# Side-chain changes in a minibinder against a PRC-barrel protein

The target was a PRC-barrel domain-containing protein from Thermococci: MVMRLSAIYGKQIYNTKGNYVGYVDEVLIEIDQGCGRVLALVLPGEKVGVPYDRVTAIGDIILVRAKEE

The starting design was a 94-residue minibinder: NPKLKKLISFLYYLFDLDPDESPENFRNSLDPELRKILSKPITIRLSSRKIRKLLSAIENNESPEEIVKQVLEIFADNPEGREVGKKIVKYFLQ

Here is the predicted structure of the unmutated complex.
């Protein structure tokens, strides 16, 4: 894995239609049986975020599937 | 402090923090006591501030007490996390 959790904060999020969604403010993590996994990328001022299974790519920006799917 | 180093290595593994390498031995077999501490799922909301404070404390070789404080603050997102964090620290530093 090349992307560290510490490097994901502040990355901008766009959907696959090219629309700006927000940036990563917090990360929601589940710890179960000694394993940590990311559940969601939490946007500024929101309680719920983009579910992590909608992420299609992470680089300089984060791409997520558009909500219509 | 070898006990503190083991705690830090576990946290790098758990939160996918990259210190150069994560210890793989935690994957193969969790000690039964550690498995019991982690047997119920918990969810935490982790901000960049909490992660940066922990990493800064480690990189600056701050006191073990300060590093433990930062670890506990990460887990103190909610009551269940707070209790799990205390047990994890106790497990490694006992």
């Amino acid at each position: 894995m090349v992307m560290r959790l510490s490097a994901i904060y502040g990355k901008q999020i766009y959907n696959t239609k090219g629309n700006y969604v927000g940036y990563v403010d917090e990360v929601l993590i589940e710890i179960d049986q000694g394993c940590g996994r990311v559940l969601a990328l939490v946007l500024p001022g929101e309680k719920v975020g983009v579910p992590y299974d909608r992420v299609t790519a992470i680089g300089d920006i984060i791409l997520v599937r558009a909500k219509e799917e | 402090n070898p006990k503190l180093k083991k705690l830090i290595s576990f946290l790098y593994y758990l939160f996918d923090l990259d210190p150069d390498e994560s210890p793989e031995n935690f994957r193969n077999s969790l000690d039964p006591e550690l498995r019991k501490i982690l047997s119920k799922p918990i969810t935490i909301r982790l901000s960049s501030r909490k992660i940066r404070k922990l990493l800064s404390a480690i990189e600056n070789n701050e006191s073990p007490e300060e590093i433990v404080k930062q670890v506990l603050e990460i887990f103190a997102d909610n009551p269940e996390g707070r209790e799990v964090g205390k047990k994890i620290v106790k497990y490694f530093l006992q």

The site centred on a target strand running from D25 to D32, where acidic and hydrophobic residues lay side by side. Binder strand 1 paired with it through backbone hydrogen bonds from I42, I44 and L46 to target I31, I29 and V27. Binder helices 1 and 3 met the target loop at Q33 and G34, while helix 4 rested on target Y9. All structures and binding effects described here were computed, and none was measured.

1. The first round tested L14Y+T43Q+S47R. In the binder, L14 of helix 1 had rested on target I31, strand residue T43 on target L28, and S47 had grazed target Y9, D25 and E26. The variant was predicted to bind worse than the starting design. Y14 reached target C35 and G36, Q43 shifted to target E30 and L39, and R47 formed a salt bridge with target E26. Losses elsewhere, including binder F15's contact with target I31, may have outweighed these additions.

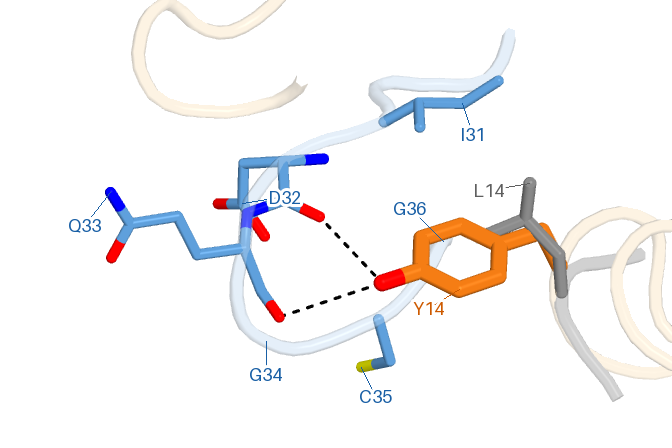
L14Y beside target I31 to G36, with the old side chain gray, the new one orange and target residues blue. Dashes in these pictures mark polar contacts in a single prediction; the text follows the consensus of the predictions, so the two can differ.

2. R45I replaced a strand arginine that had formed a salt bridge with target E26 and a hydrogen bond to the backbone of target K47. I read the prediction as a loss for binding. Isoleucine still touched target E26 but made neither polar interaction, suggesting that packing alone was insufficient here.

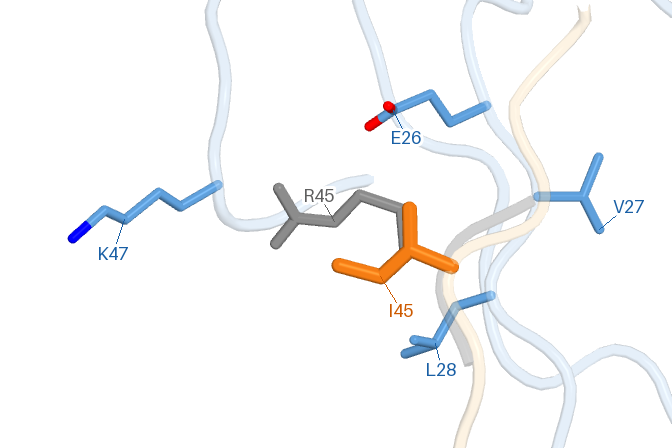
R45I with target E26, V27, L28 and K47.

3. K40Q+S48A+L55Y changed a loop lysine that had skimmed target I31 and two helix 4 residues: S48, against target Y9, and L55, marginally touching target S6. The computed result was probably a worse binder. A48 kept its contact, but binder Y13 lost its hydrogen bond to target G34 and binder F75 left target I31, possibly reflecting a shifted fit.

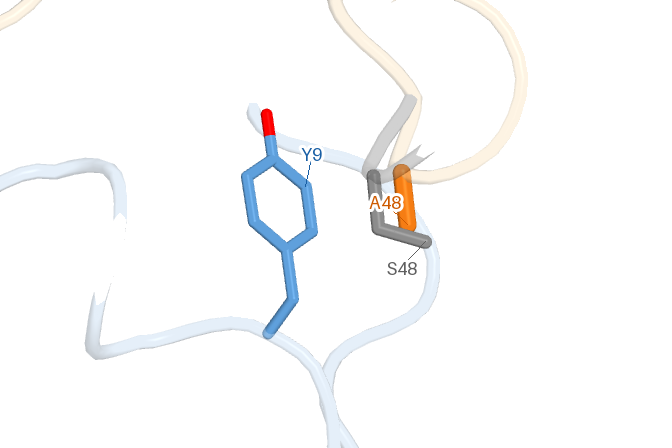
S48A beside target Y9.

4. In Y13L+R35V+P41F, the helix 1 tyrosine had bonded to the backbone of target G34, the helix 3 arginine had brushed target Q33, and the loop proline had lain against target E30 and D32. Predicted binding was far poorer than for the best design so far. F41 kept the proline's partners, whereas L13 and V35 made no steady target contact. The missing tyrosine bond was a plausible cause, though it was not isolated.

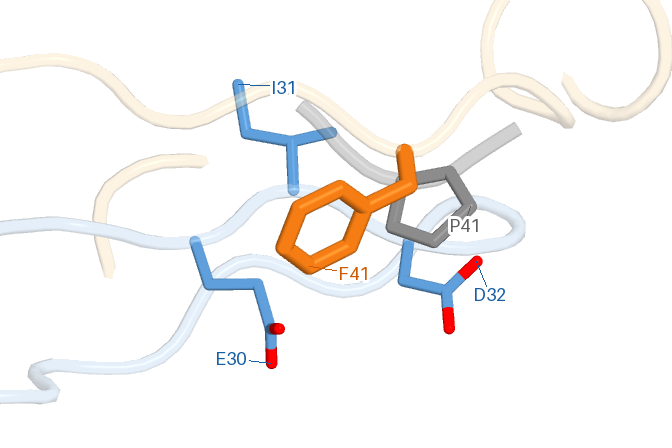
P41F with target E30, I31 and D32.

5. L17I altered a loop residue in slight contact with target R4, L5 and S6. The swap left predicted affinity about where it was. Isoleucine grazed only target R4, so presumably neither isomer contributed much.

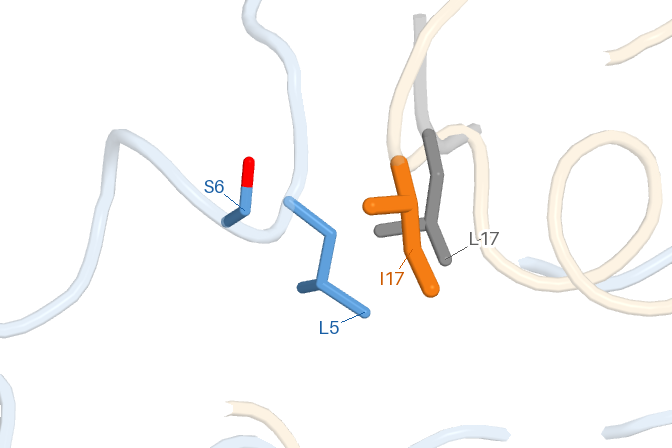
L17I near target L5 and S6.

6. I42L+I44V+R45E changed the strand residues that had paired with target I31 and I29 and bridged to target E26. This binder was expected to hold the target less well than the best design so far. Both backbone bonds survived, but L42 lost the packing against target I31, and E45 put a negative charge beside target E26. Losing the salt bridge probably contributed, as in round 2.

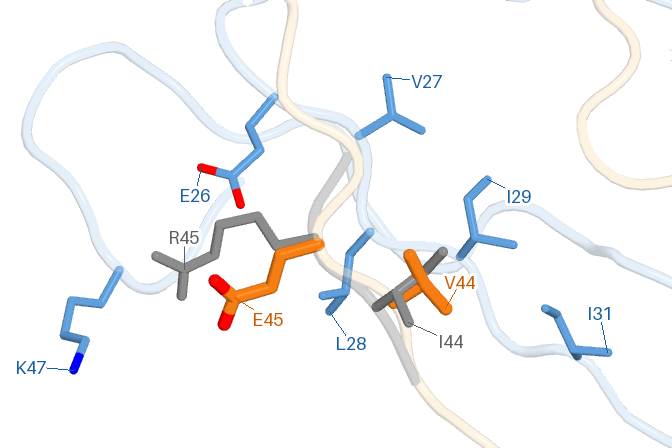
R45E and I44V with target E26 to I29, I31 and K47.

7. S39N replaced a helix 3 serine whose backbone had bonded to target Q33. In the model, the variant looked neither better nor worse. Asparagine kept the bond, consistent with an interaction that did not require the serine side chain.

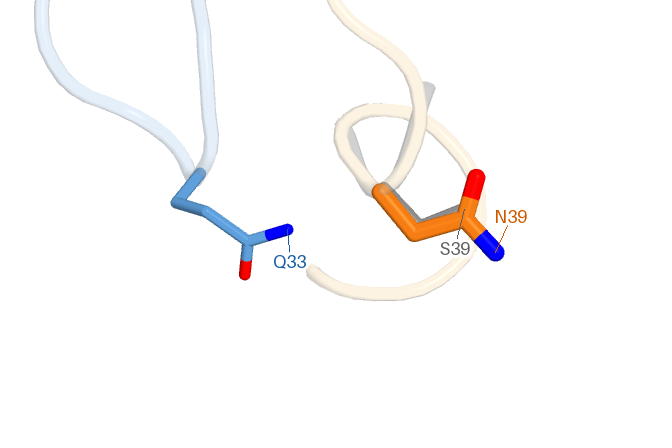
S39N beside target Q33.

8. Y13F+L14K+F75Y changed the tyrosine bonded to target G34 and two residues, in helices 1 and 5, that had covered target I31. I took the prediction as a large loss for binding. F13 lacked the bonding hydroxyl, K14 turned to target G34, and Y75 only skimmed target I31. Both the missing bond and the thinner hydrophobic cover may have mattered.

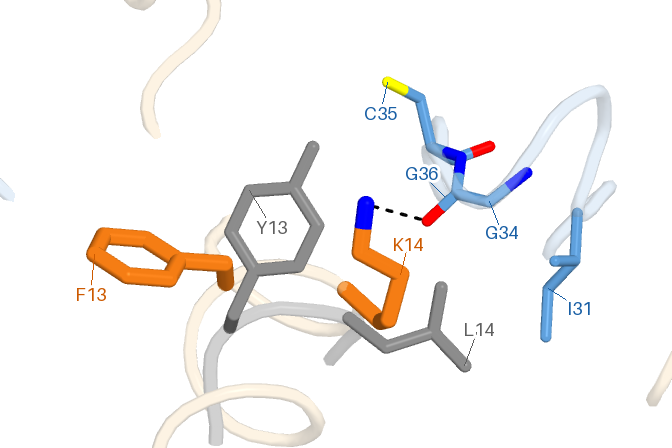
L14K and Y13F with target I31, G34, C35 and G36.

9. I51A shortened a helix 4 side chain lying against target Y9. By computation, this was probably a neutral change. Alanine still touched that tyrosine, binder D16 gained a salt bridge with target R4, and binder S48 gained a backbone bond with target D25, perhaps offsetting the lost bulk.

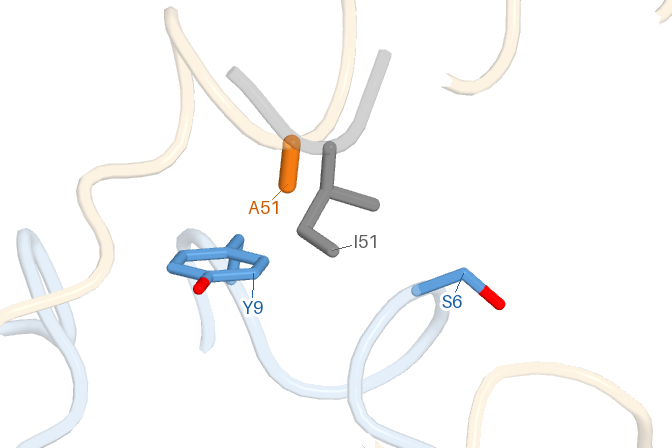
I51A with target S6 and Y9.

10. P41W+R45H+S47K replaced the proline against target E30 and D32, the arginine paired with target E26, and a serine in only glancing contact. Modelling indicated a far poorer binder than the best design so far. W41 and H45 formed hydrogen bonds to target E30 and E26 respectively, and binder K47 touched target E26. These apparently could not replace the salt bridge or the lost bonds to target Q33 and G34.

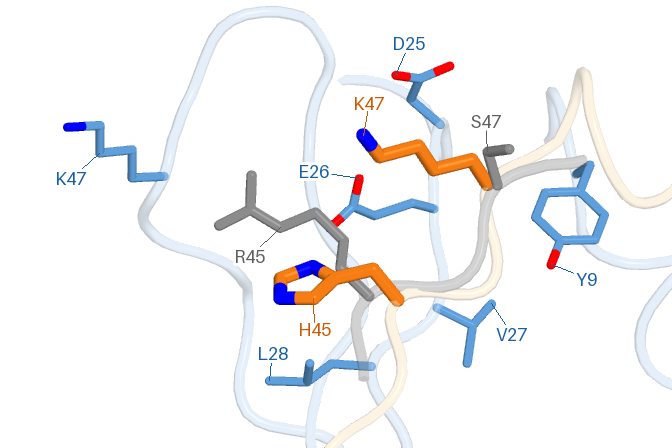
R45H and S47K with target Y9, D25 to L28 and K47.

11. L46I changed a strand residue whose backbone had bonded to target Y9 and V27 and whose side chain had met target I29. The swap improved predicted affinity and was carried forward. I46 kept all these contacts, while binder Y12 reached target M1 and binder D16 formed a salt bridge with target R4. Beta-branched residues favor strands, so isoleucine may have steadied the pairing.

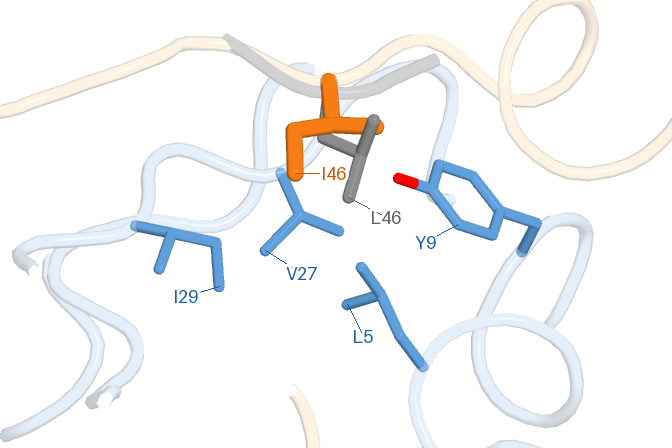
L46I with target L5, Y9, V27 and I29.

12. F15R+R27A+P41K was made on the L46I design. There, binder F15 in helix 1 had contacted target M3, L5, I29 and I31, binder R27 in helix 2 had met target C35, and binder P41 target D32. The variant was predicted to hold the target far less well. K41 gained a salt bridge with target E30, but R15 and A27 made only faint contacts. Removing phenylalanine from a hydrophobic patch was a likely cost.

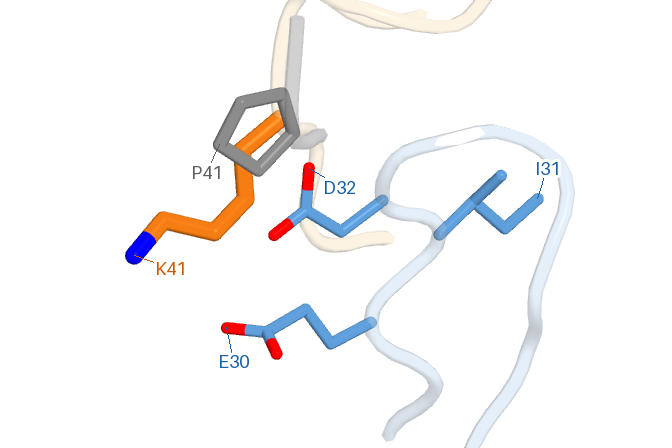
P41K with target E30, I31 and D32.

13. F15R alone replaced the same ring against target M3, L5, I29 and I31. The modelled variant looked like a worse binder than the best design so far. Arginine made a backbone bond with target S6 but none of the hydrophobic contacts, which probably explained the decline. The loss was smaller than in round 12, suggesting that the accompanying swaps had added to it there.

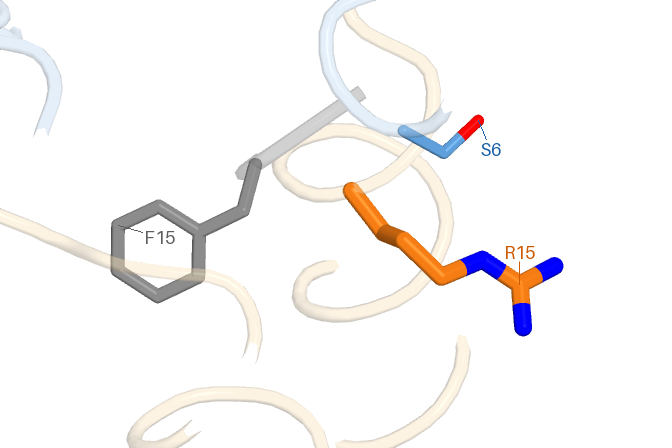
F15R near target S6, with the old binder laid onto the new pose.

14. K40E reversed the charge of a loop residue at the fringe of target I31. I read the prediction as essentially no change in binding. Glutamate remained equally peripheral, so charge here seemed to matter little.

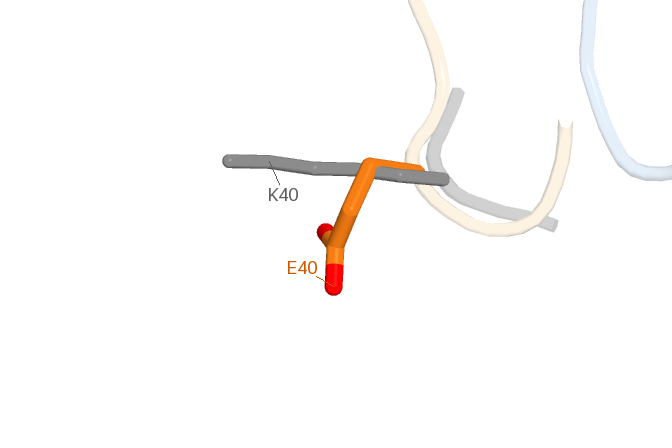
K40E, with no target residue close enough to be drawn.

15. L17M+P41K+I51M changed two loop residues, which had touched target L5 and D32 respectively, and the helix 4 residue against target L5, S6 and Y9. The computed result was probably a better binder, and all three swaps were kept alongside L46I. M17 lay against target G36, R37 and V38, K41 added target E30 without a salt bridge, and M51 added target M3. The flexible methionines may have fitted surface that branched residues missed, although no swap could be credited individually.

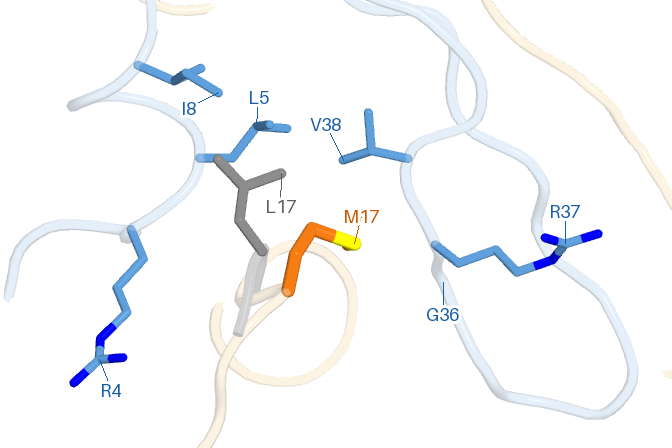
L17M with target R4, L5, I8 and G36 to V38.

16. F15R was applied to this new design, in which the ring had rested on target M3 and L5. Prediction made it a likely poorer binder than the best design so far. R15 sat near the like charge of target R4, and binder L14 lost its contact with target I31. Lost hydrophobic packing again seemed responsible, possibly compounded by repulsion.

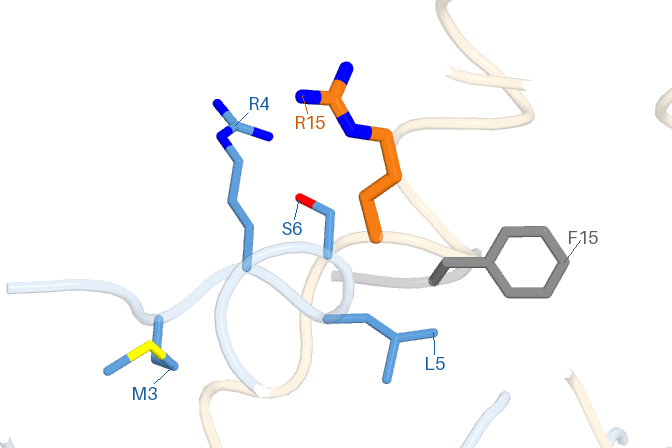
F15R with target M3, R4, L5 and S6.

17. G85A added a methyl group in helix 6, where glycine had made no lasting target contact. The swap weakened predicted affinity. Alanine made no lasting contact either, so local interactions did not explain the result. Binder Y13 lost its bond to target G34, hinting at an indirect effect.

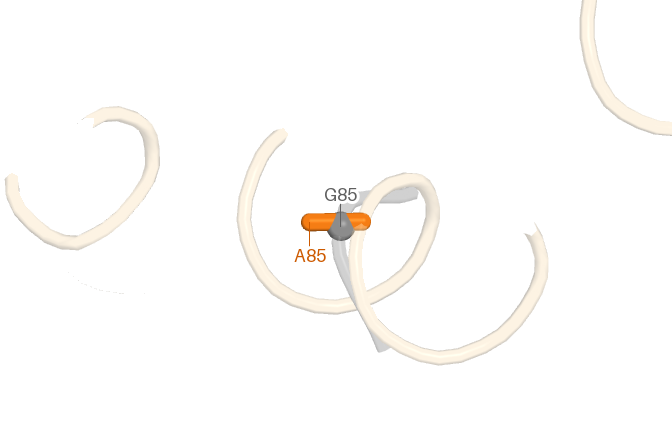
G85A, with no target residue near enough to be shown.

The best design overall carried L17M+P41K+L46I+I51M and was predicted to bind better than the start, with a confidently modelled interface: NPKLKKLISFLYYLFDMDPDESPENFRNSLDPELRKILSKKITIRISSRKMRKLLSAIENNESPEEIVKQVLEIFADNPEGREVGKKIVKYFLQ

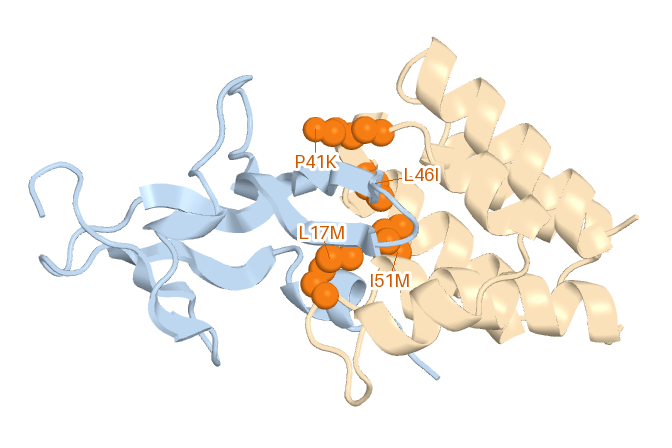
The final complex, with the target pale blue, the binder pale orange and side chains that differ from the start as orange spheres.

The predictions favored a binder strand paired with target V27, I29 and I31, with isoleucine at binder positions 42, 44 and 46; only at 46 was that preference isolated. They also favored arginine at binder position 45, opposite target E26, since every variant replacing it fared worse. In helix 1, the preferred pattern was Y13 bonding to target G34, L14 covering target I31, and F15 against target M3 and L5. Methionines at binder positions 17 and 51 and lysine at 41 were favored as a set, and in the final model the acidic binder residues D16 and D18 paired with target R4.

Binder positions 39 and 40 tolerated the single swaps tried. The predictions argued against arginine at binder position 15, against giving up the salt bridge to target E26 or the tyrosine bond to target G34, and against assuming that a residue away from the interface, such as binder G85, was free to change.